# Reshaping a minibinder against a PD-(D/E)XK nuclease domain

The target, from a PD-(D/E)XK nuclease domain-containing protein of Thermodesulfobacteriota: HDWYRKTELSGYEGFYASIFYCYFTALGVEVRVEEAVSHGRLDMAVIFEGRCFLFEFKVVELEPEGKALEQIKARGYHEKYFDKCQNIYLIGVEFSKKERNIVGFEWEVVGD

The starting design, a 73-residue minibinder: QKSFYDIQLGILIALANLIARKKKLYFSKSEVNGNEVSEEIYELYLEADDDEDDDELIEKSFEIIKEYIKKNQ

The predicted pose of the binder on its target:
């Protein structure tokens, strides 16, 4: 499965997600990409010692829109992870095409 | 200076610092020098008590990243 090439064809989201993927994989923690879930596909999950960090990446034109975190919540992407993790961190990251930088970072904890 | 790499590195350091504490591995000061977000997160972890809640440190690190992004827009 050529995750990097497919993501690169889909625009900036895949390129920036792949950077985080490579870094966390190099640290030796469990990382899952393009994880199939009940209502779609989660961009990335990092799993470490009872904690799940669920990432969604979105590209925006300029200003943050809050859509990345909203998508995780609205589609219930975290529901698959309740039996894997005690703490689940939902993380929305938004990249601006115009600024060529991260402009949005929002997070929420679910579970216990 | 306020590039994608500054923010990206801060996010990586926040999670890596959690991993490093559990594996008894620590980032050096030289690895974070010159990156404002990473330096602040590094100092947060350096100053934390040994018994401080890891989830609290993670959340504080995330708040530092969020505020940095807002401040530099």
């Amino acid at each position: 499965h050529d995750w990097y090439r497919k993501t690169e064809l889909s625009g900036y989201e895949g390129f920036y997600a792949s950077i985080f993927y490579c870094y966390f994989t190099a640290l030796g923690v469990e990382v899952r990409v393009e994880e199939a879930v009940s209502h779609g596909r989660l961009d990335m999950a990092v799993i470490f010692e009872g904690r799940c960090f669920l990432f969604e990446f979105k590209v925006v034109e300029l200003e943050p829109e809050g859509k990345a975190l909203e998508q995780i919540k609205a589609r219930g992407y975290h529901e698959k992870y309740f039996d894997k993790c005690q703490n689940i961190y939902l993380i929305g990251v938004e990249f601006s095409k115009k600024e060529r930088n991260i402009v949005g970072f929002e997070w929420e904890v679910v579970g216990d | 200076q306020k590039s994608f790499y500054d923010i990206q590195l801060g996010i990586l350091i926040a999670l890596a610092n959690l991993i490093a504490r559990k594996k008894k591995l620590y980032f050096s000061k030289s690895e974070v020098n010159g990156n404002e977000v990473s330096e602040e997160i590094y100092e947060l972890y350096l100053e934390a008590d040994d018994d401080e809640d890891d989830d609290e440190l993670i959340e504080k690190s995330f708040e530092i990243i969020k505020e940095y992004i807002k401040k530099n827009q």

The site was a largely hydrophobic surface spanning helix and sheet. Binder helix 1 lay along the target's helical Phe20, Tyr23 and Phe24 and reached Phe48, while binder helix 3 covered strands bearing Phe53, Tyr89, Phe105 and Trp107.

All structures and outcomes here reflect a computer model's view of the interface, and none was measured in a laboratory. A script chose the changes to the binder, and each variant was built on and compared with the best design so far.

## Along the two binding helices

F4L+L18N+I65D was predicted to destabilize the complex. Binder Leu4 kept the contacts of the phenylalanine, but Asn18 only grazed target Phe48, and Asp65 put a carboxylate against target Phe105. The cost of shielding polar groups from water is a plausible cause, though no change was tested alone.

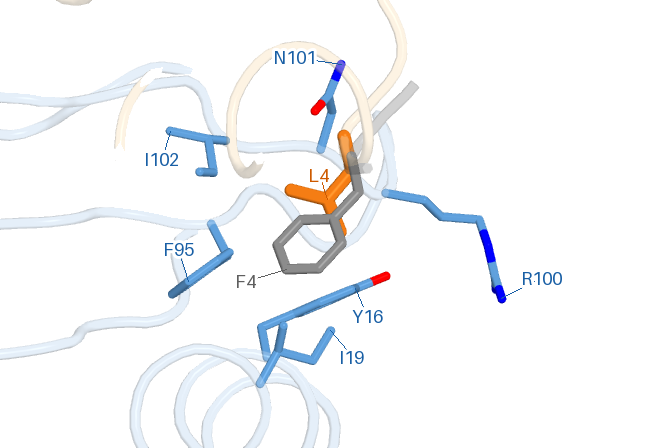
F4L among target Tyr16, Phe95, Asn101 and Ile102, with the old side chain gray, the new one orange and target residues blue. Each close-up shows one of several predicted models, with close polar atoms joined by dashes; only those that persist from model to model count as bonds in the text.

With D55E+E63F, predicted stability was essentially unchanged. Binder Glu55 preserved the salt bridge to target Arg51, exchanging a hydrogen bond with Tyr89 for contact with Asn87. Binder Phe63 hardly reached target Trp107, and new polar contacts from binder Asp54, Glu59 and Lys66 brought no net gain.

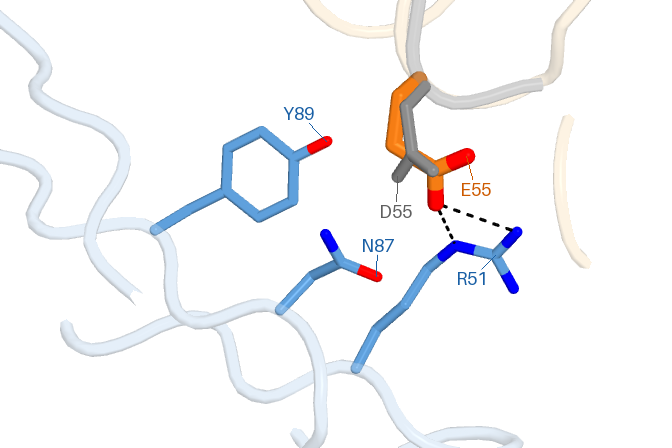
D55E beside target Arg51, Asn87 and Tyr89.

K22H+F27T+E63L was also predicted to be about neutral, so the starting design stayed. Binder His22 met target Phe48 and Glu49 as lysine had, and Thr27 gave up only a marginal contact with target Tyr23. Binder Leu63 and Lys66 settled against target Trp107, without evident benefit.

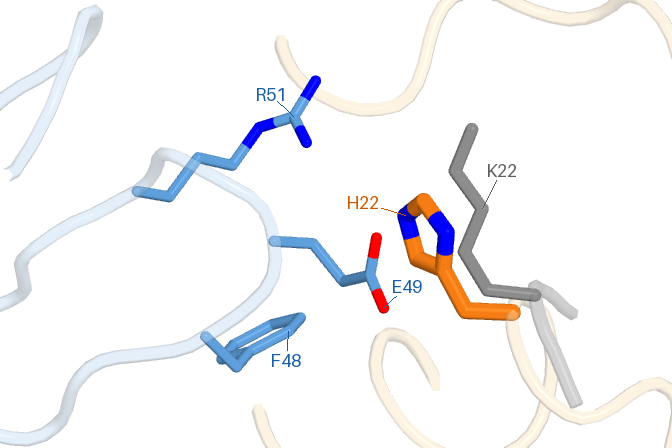
K22H near target Phe48, Glu49 and Arg51.

## The target's helical face

L12Y+K66S was predicted to stabilize the complex and became the best design so far. Binder Tyr12 traded target Phe20 for Leu27 while retaining Tyr23 and Phe24. Binder Ser66 hydrogen-bonded to the backbone of target Phe105, which lysine had only brushed. Binder Gln8, Leu15 and Ala16 also gained contacts, suggesting a better-seated helix 1, although the credit cannot be divided between the changes.

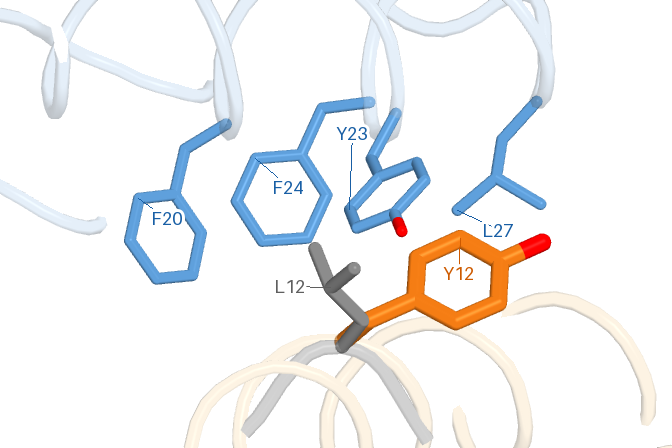
L12Y among target Phe20, Tyr23, Phe24 and Leu27.

On that new background, F4N+I7Q+D54A gave a less stable predicted complex. Binder Phe4 had rested among target Tyr16, Ile19, Asn101 and Ile102, and binder Ile7 against Ile102. Neither polar replacement held a lasting contact, the binder shifted, and its Gln8 lost its packing. This end of helix 1 probably relied on hydrophobic anchoring. Binder position 54 remained peripheral.

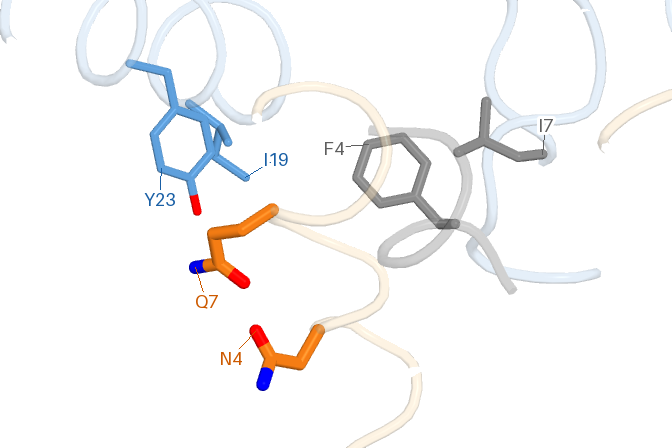
F4N+I7Q near target Ile19 and Tyr23, with the old binder overlaid on the new pose.

Destabilization was also predicted for S3E+F4V+Q8R. Binder Glu3 and Val4 made no consistent contact, while Arg8 reached target Tyr16 and Phe20 but lacked glutamine's hydrogen bond to Tyr23. Valine is hydrophobic, yet it may have been too short to fill the space left by phenylalanine.

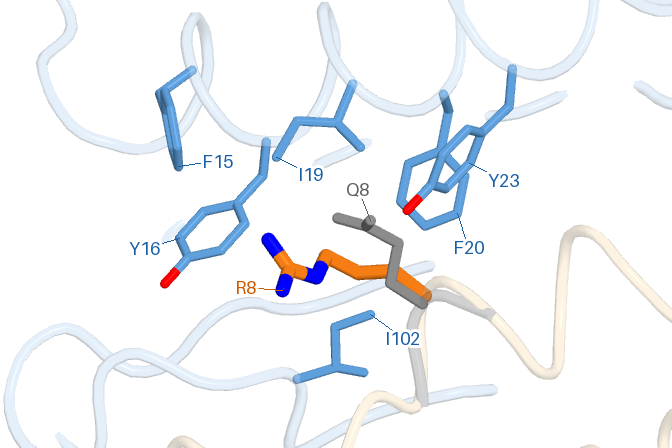
Q8R among target Tyr16, Ile19, Phe20 and Tyr23.

## The hydrophobic core and its rim

K23T+F62M+Q73Y lowered the predicted stability of the complex. Binder Met62 kept most of the phenylalanine's partners but lost target Tyr89, so a flexible chain may have covered the sheet less well than a ring. Binder Tyr73 gave up a hydrogen bond to the backbone of target Val103, and binder position 23 stayed marginal.

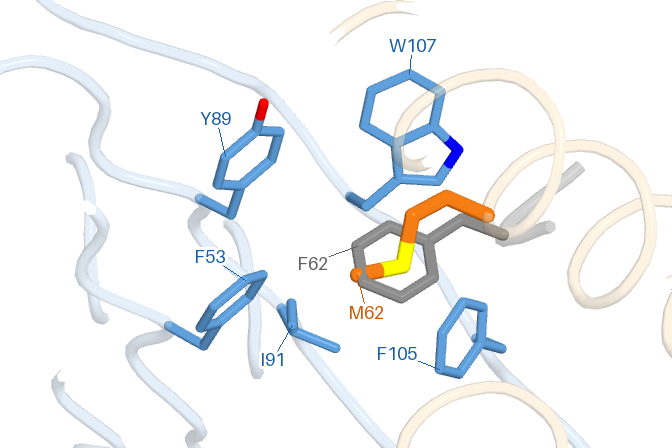
F62M over target Phe53, Tyr89, Ile91, Phe105 and Trp107.

I11L+I19Y was predicted to destabilize the complex. Binder Leu11 kept target Phe20 but exchanged Phe105 for Phe24 and Phe55, while binder Tyr19 lost target Leu27. Binder Tyr12 and Leu15 also lost contacts. Shape therefore seemed to matter here as well as hydrophobicity.

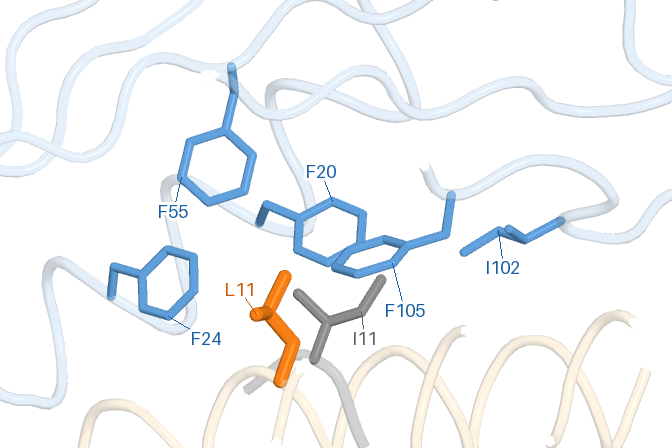
I11L among target Phe20, Phe24, Phe55 and Phe105.

The modelled complex was destabilized by A16L+I65T. Binder Leu16 added target Phe24 to alanine's contact with Leu27, but binder Leu15 left target Val46, perhaps because the extra bulk nudged the helix. Binder Thr65 still met target Phe105, though threonine offers less nonpolar surface than isoleucine.

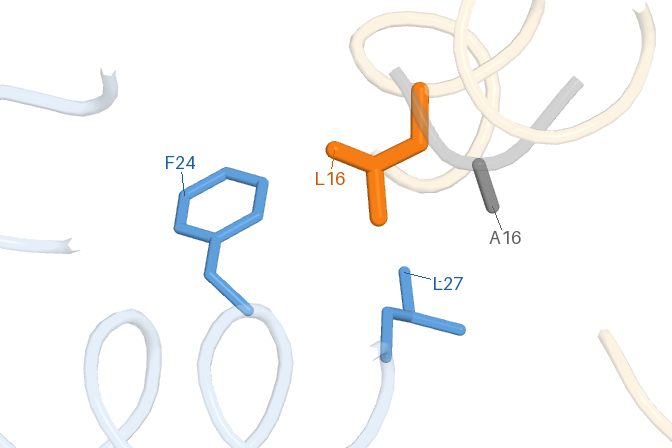
A16L beside target Phe24 and Leu27.

For S3Y+I19M, the prediction was again destabilization. Binder Tyr3, like serine, scarcely reached target Asn101. Binder Met19 retained target Val29 and Phe48 but lost Leu27, and binder Leu15 parted from target Val46. The same losses had accompanied Tyr19, suggesting that compact, branched isoleucine suited this spot.

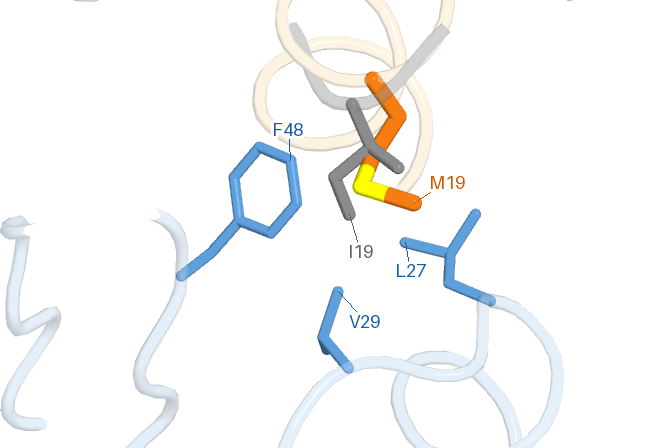
I19M beside target Leu27, Val29 and Phe48.

## Across the sheet and the helix

I7L+E59D+E63S was predicted to destabilize the complex strongly. Binder Glu59 had lain against target Trp107 and Val109, which the shorter aspartate only skimmed. Binder Leu7 still met target Ile102, and Ser63 remained peripheral. Lost reach at position 59 may have contributed, but contacts also appeared elsewhere, leaving the size of the penalty unexplained.

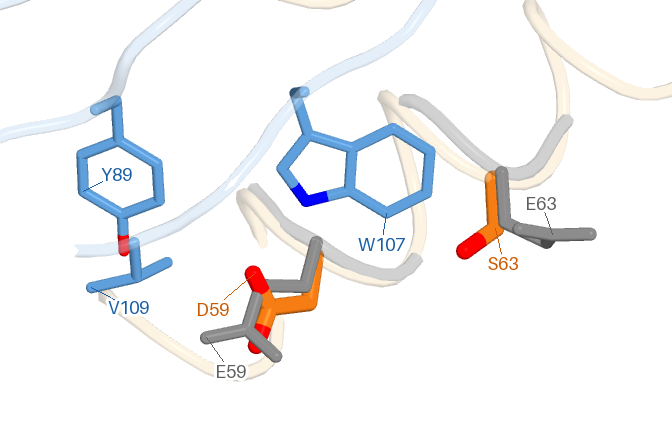
E59D+E63S near target Tyr89, Trp107 and Val109.

Q8R+I58K caused a large predicted destabilization, and the binder could not be placed reliably. Its Ile58 had covered target Phe53 and Tyr89, and its Gln8 had met target Ile19, Phe20 and Tyr23. Positive charges would probably be costly to bury in these aromatic surroundings, but there were no trustworthy new contacts to inspect.

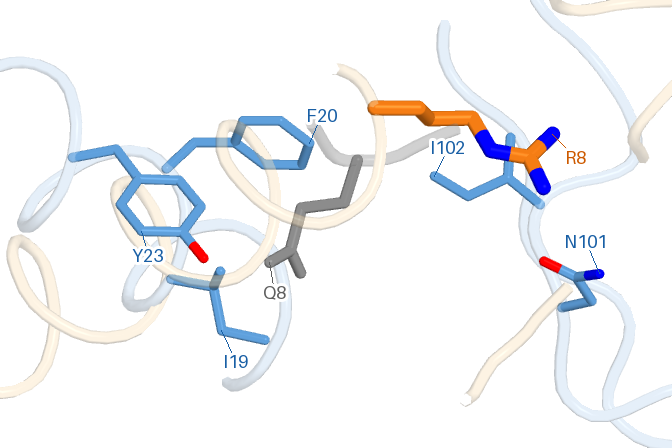
Q8R near target Ile19, Phe20 and Tyr23, with the variant overlaid on the earlier design's pose.

F4L+L9Y+I69V was predicted to stabilize the complex greatly, and all three changes were carried forward. Binder Tyr9 reached target Tyr23, where leucine had held no regular contact. Binder Val69 added target Ile102 and Gly104 to Val103 and Phe105, possibly because its smaller size allowed a closer approach. Binder Leu4 traded target Ile19 for Phe95 and kept the backbone hydrogen bond to Asn101. F4L had also appeared in the unfavorable first variant, which shows why a change cannot be judged from one combination.

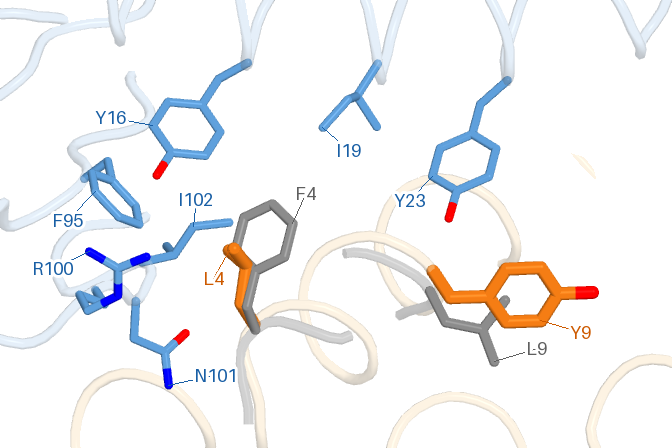
F4L+L9Y among target Tyr16, Tyr23, Phe95, Asn101 and Ile102.

Against this new best design so far, E59D+F62V sharply reduced predicted stability. Binder Asp59 lost target Tyr89 and Trp107, while binder Val62 no longer reached target Phe53, Tyr89 or Ile91. The salt bridge from binder Asp55 and the hydrogen bond from Ser66 disappeared too. Shortening both side chains probably loosened helix 3 along the sheet.

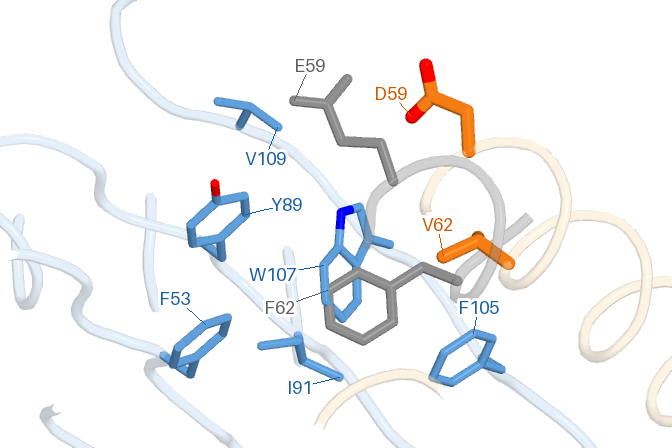
E59D+F62V over target Phe53, Tyr89, Ile91, Phe105 and Trp107.

Strong destabilization was predicted for I7M+I11Y. Binder Met7 left target Ile102 and merely brushed Asn101. Binder Ile11 had fitted among target Phe20, Phe55 and Phe105, whereas tyrosine retained only Phe20. Its large, hydroxyl-bearing ring may not have fitted that recess.

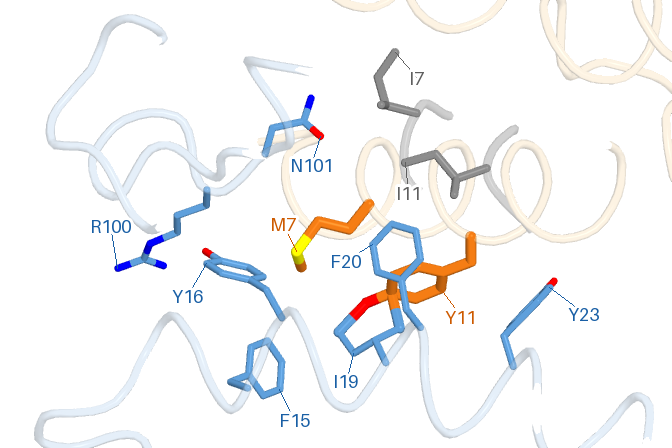
I7M+I11Y near target Tyr16, Phe20, Tyr23 and Asn101, with the old binder overlaid on the new pose.

## Polar edges and neighboring pockets

L18M+K22A+D55A was predicted to destabilize the complex severely. Binder Met18 added target Phe48, and binder Ala22 removed a positive charge near target Arg51. However, binder Ala55 could form neither the salt bridge to Arg51 nor the hydrogen bond to target Tyr89. Since the earlier Glu55 variant kept the bridge and was about neutral, losing the charge is a reasonable suspect.

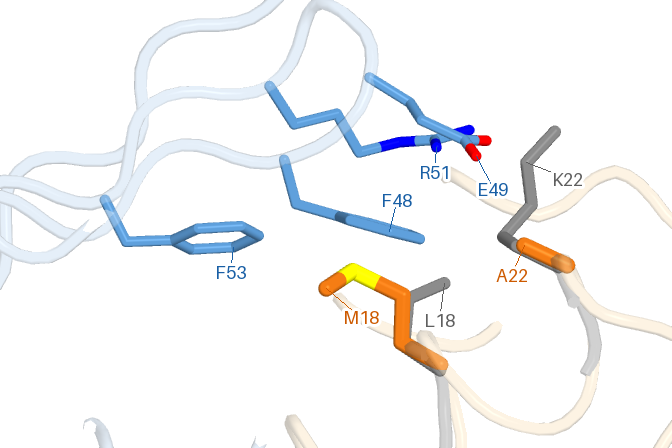
L18M+K22A beside target Phe48, Glu49, Arg51 and Phe53.

S3A+E63D made the predicted complex less stable. Binder Asp63 gained packing and a hydrogen bond with target Trp107, while binder Ala3 stayed marginal. Elsewhere, binder Lys2 lost its backbone hydrogen bond to target Asn101, and binder Lys23 left target Phe48. These losses may have outweighed the local gain.

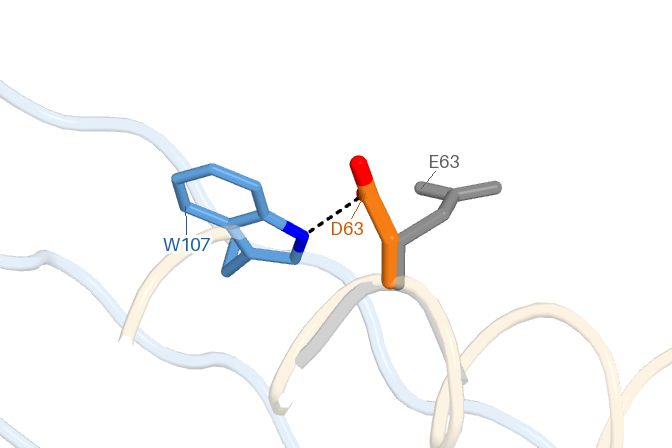
E63D beside target Trp107.

K2R+L15I+N72A was likewise computed to be destabilizing. Binder Arg2 preserved the backbone hydrogen bond, and Ala72 lost only a faint contact. Binder Ile15 exchanged target Val46 for Phe55, while binder Ile19, Glu59 and Ser66 each lost an interaction. Different branching at position 15 may have disturbed the seating of both helices.

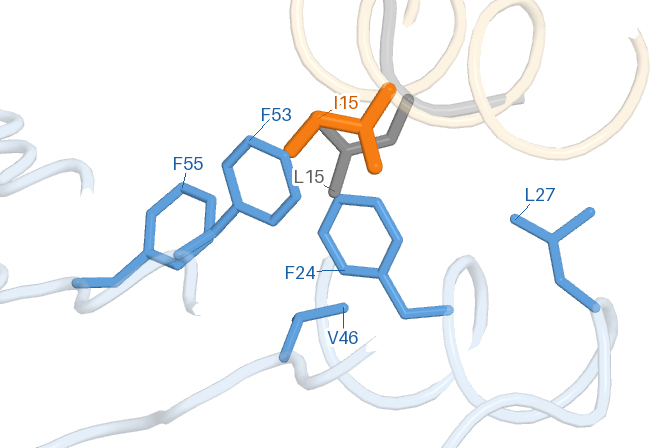
L15I among target Phe24, Val46, Phe53 and Phe55.

I11T+E59L+Q73K was predicted to destabilize the complex. Binder Thr11 kept isoleucine's partners and added target Phe24, but brought a hydroxyl among phenylalanines, probably at a cost. Binder Leu59 swapped target Trp107 for Val109. Hydrogen bonds were also lost from binder position 73 to target Val103 and from binder Leu4 to target Asn101.

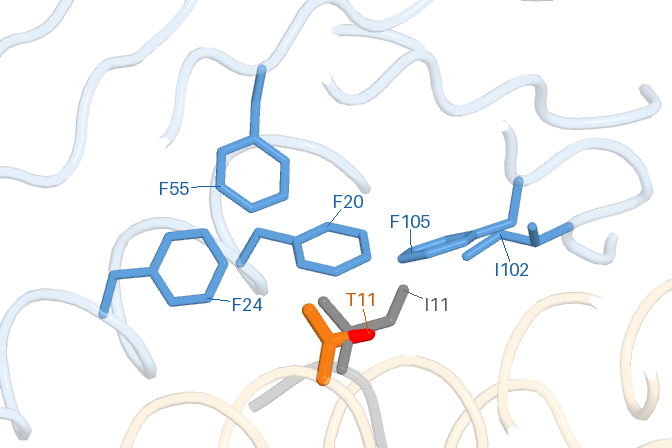
I11T among target Phe20, Phe24, Phe55 and Phe105.

## The interface as a whole

The best design overall carried F4L+L9Y+L12Y+K66S+I69V. Its interface was modelled with confidence, and its complex was predicted to be far more stable than the starting one.

Its sequence: QKSLYDIQYGIYIALANLIARKKKLYFSKSEVNGNEVSEEIYELYLEADDDEDDDELIEKSFEIISEYVKKNQ

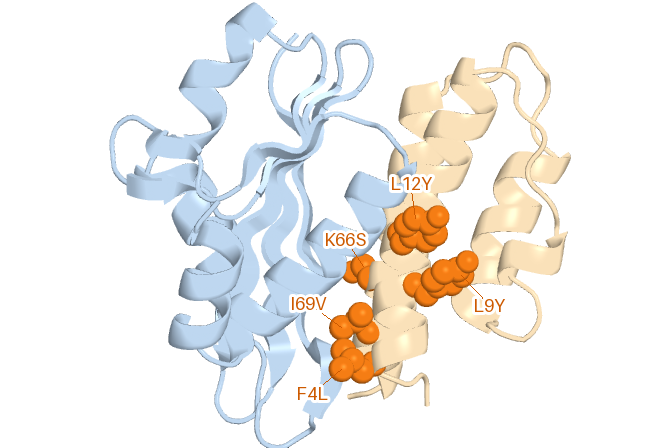
The whole final complex, with the target pale blue, the binder pale orange and side chains that differ from the start as orange spheres.

On binder helix 1, the predictions favored a closely fitted hydrophobic face: Leu4 or Phe4 and Ile7 beside target Ile102, Ile11 and Leu15 among the target's phenylalanines, and Ile19 against target Leu27, Val29 and Phe48. Binder Gln8 was best retained, and tyrosines at positions 9 and 12, both against target Tyr23, featured in the improved designs.

On helix 3, they favored Ile58, Phe62 and Ile65 over the aromatic sheet, the reach of Glu59, and compact Val69. An acidic residue at binder position 55 paired with target Arg51, while binder Ser66 and Gln73 hydrogen-bonded to the target's backbone.

Because the changes came in groups, these preferences remain inferences. Taken together, the predictions argued against putting polar or charged groups at the hydrophobic anchors, shortening positions 59 and 62, enlarging position 11, or removing the acid at position 55.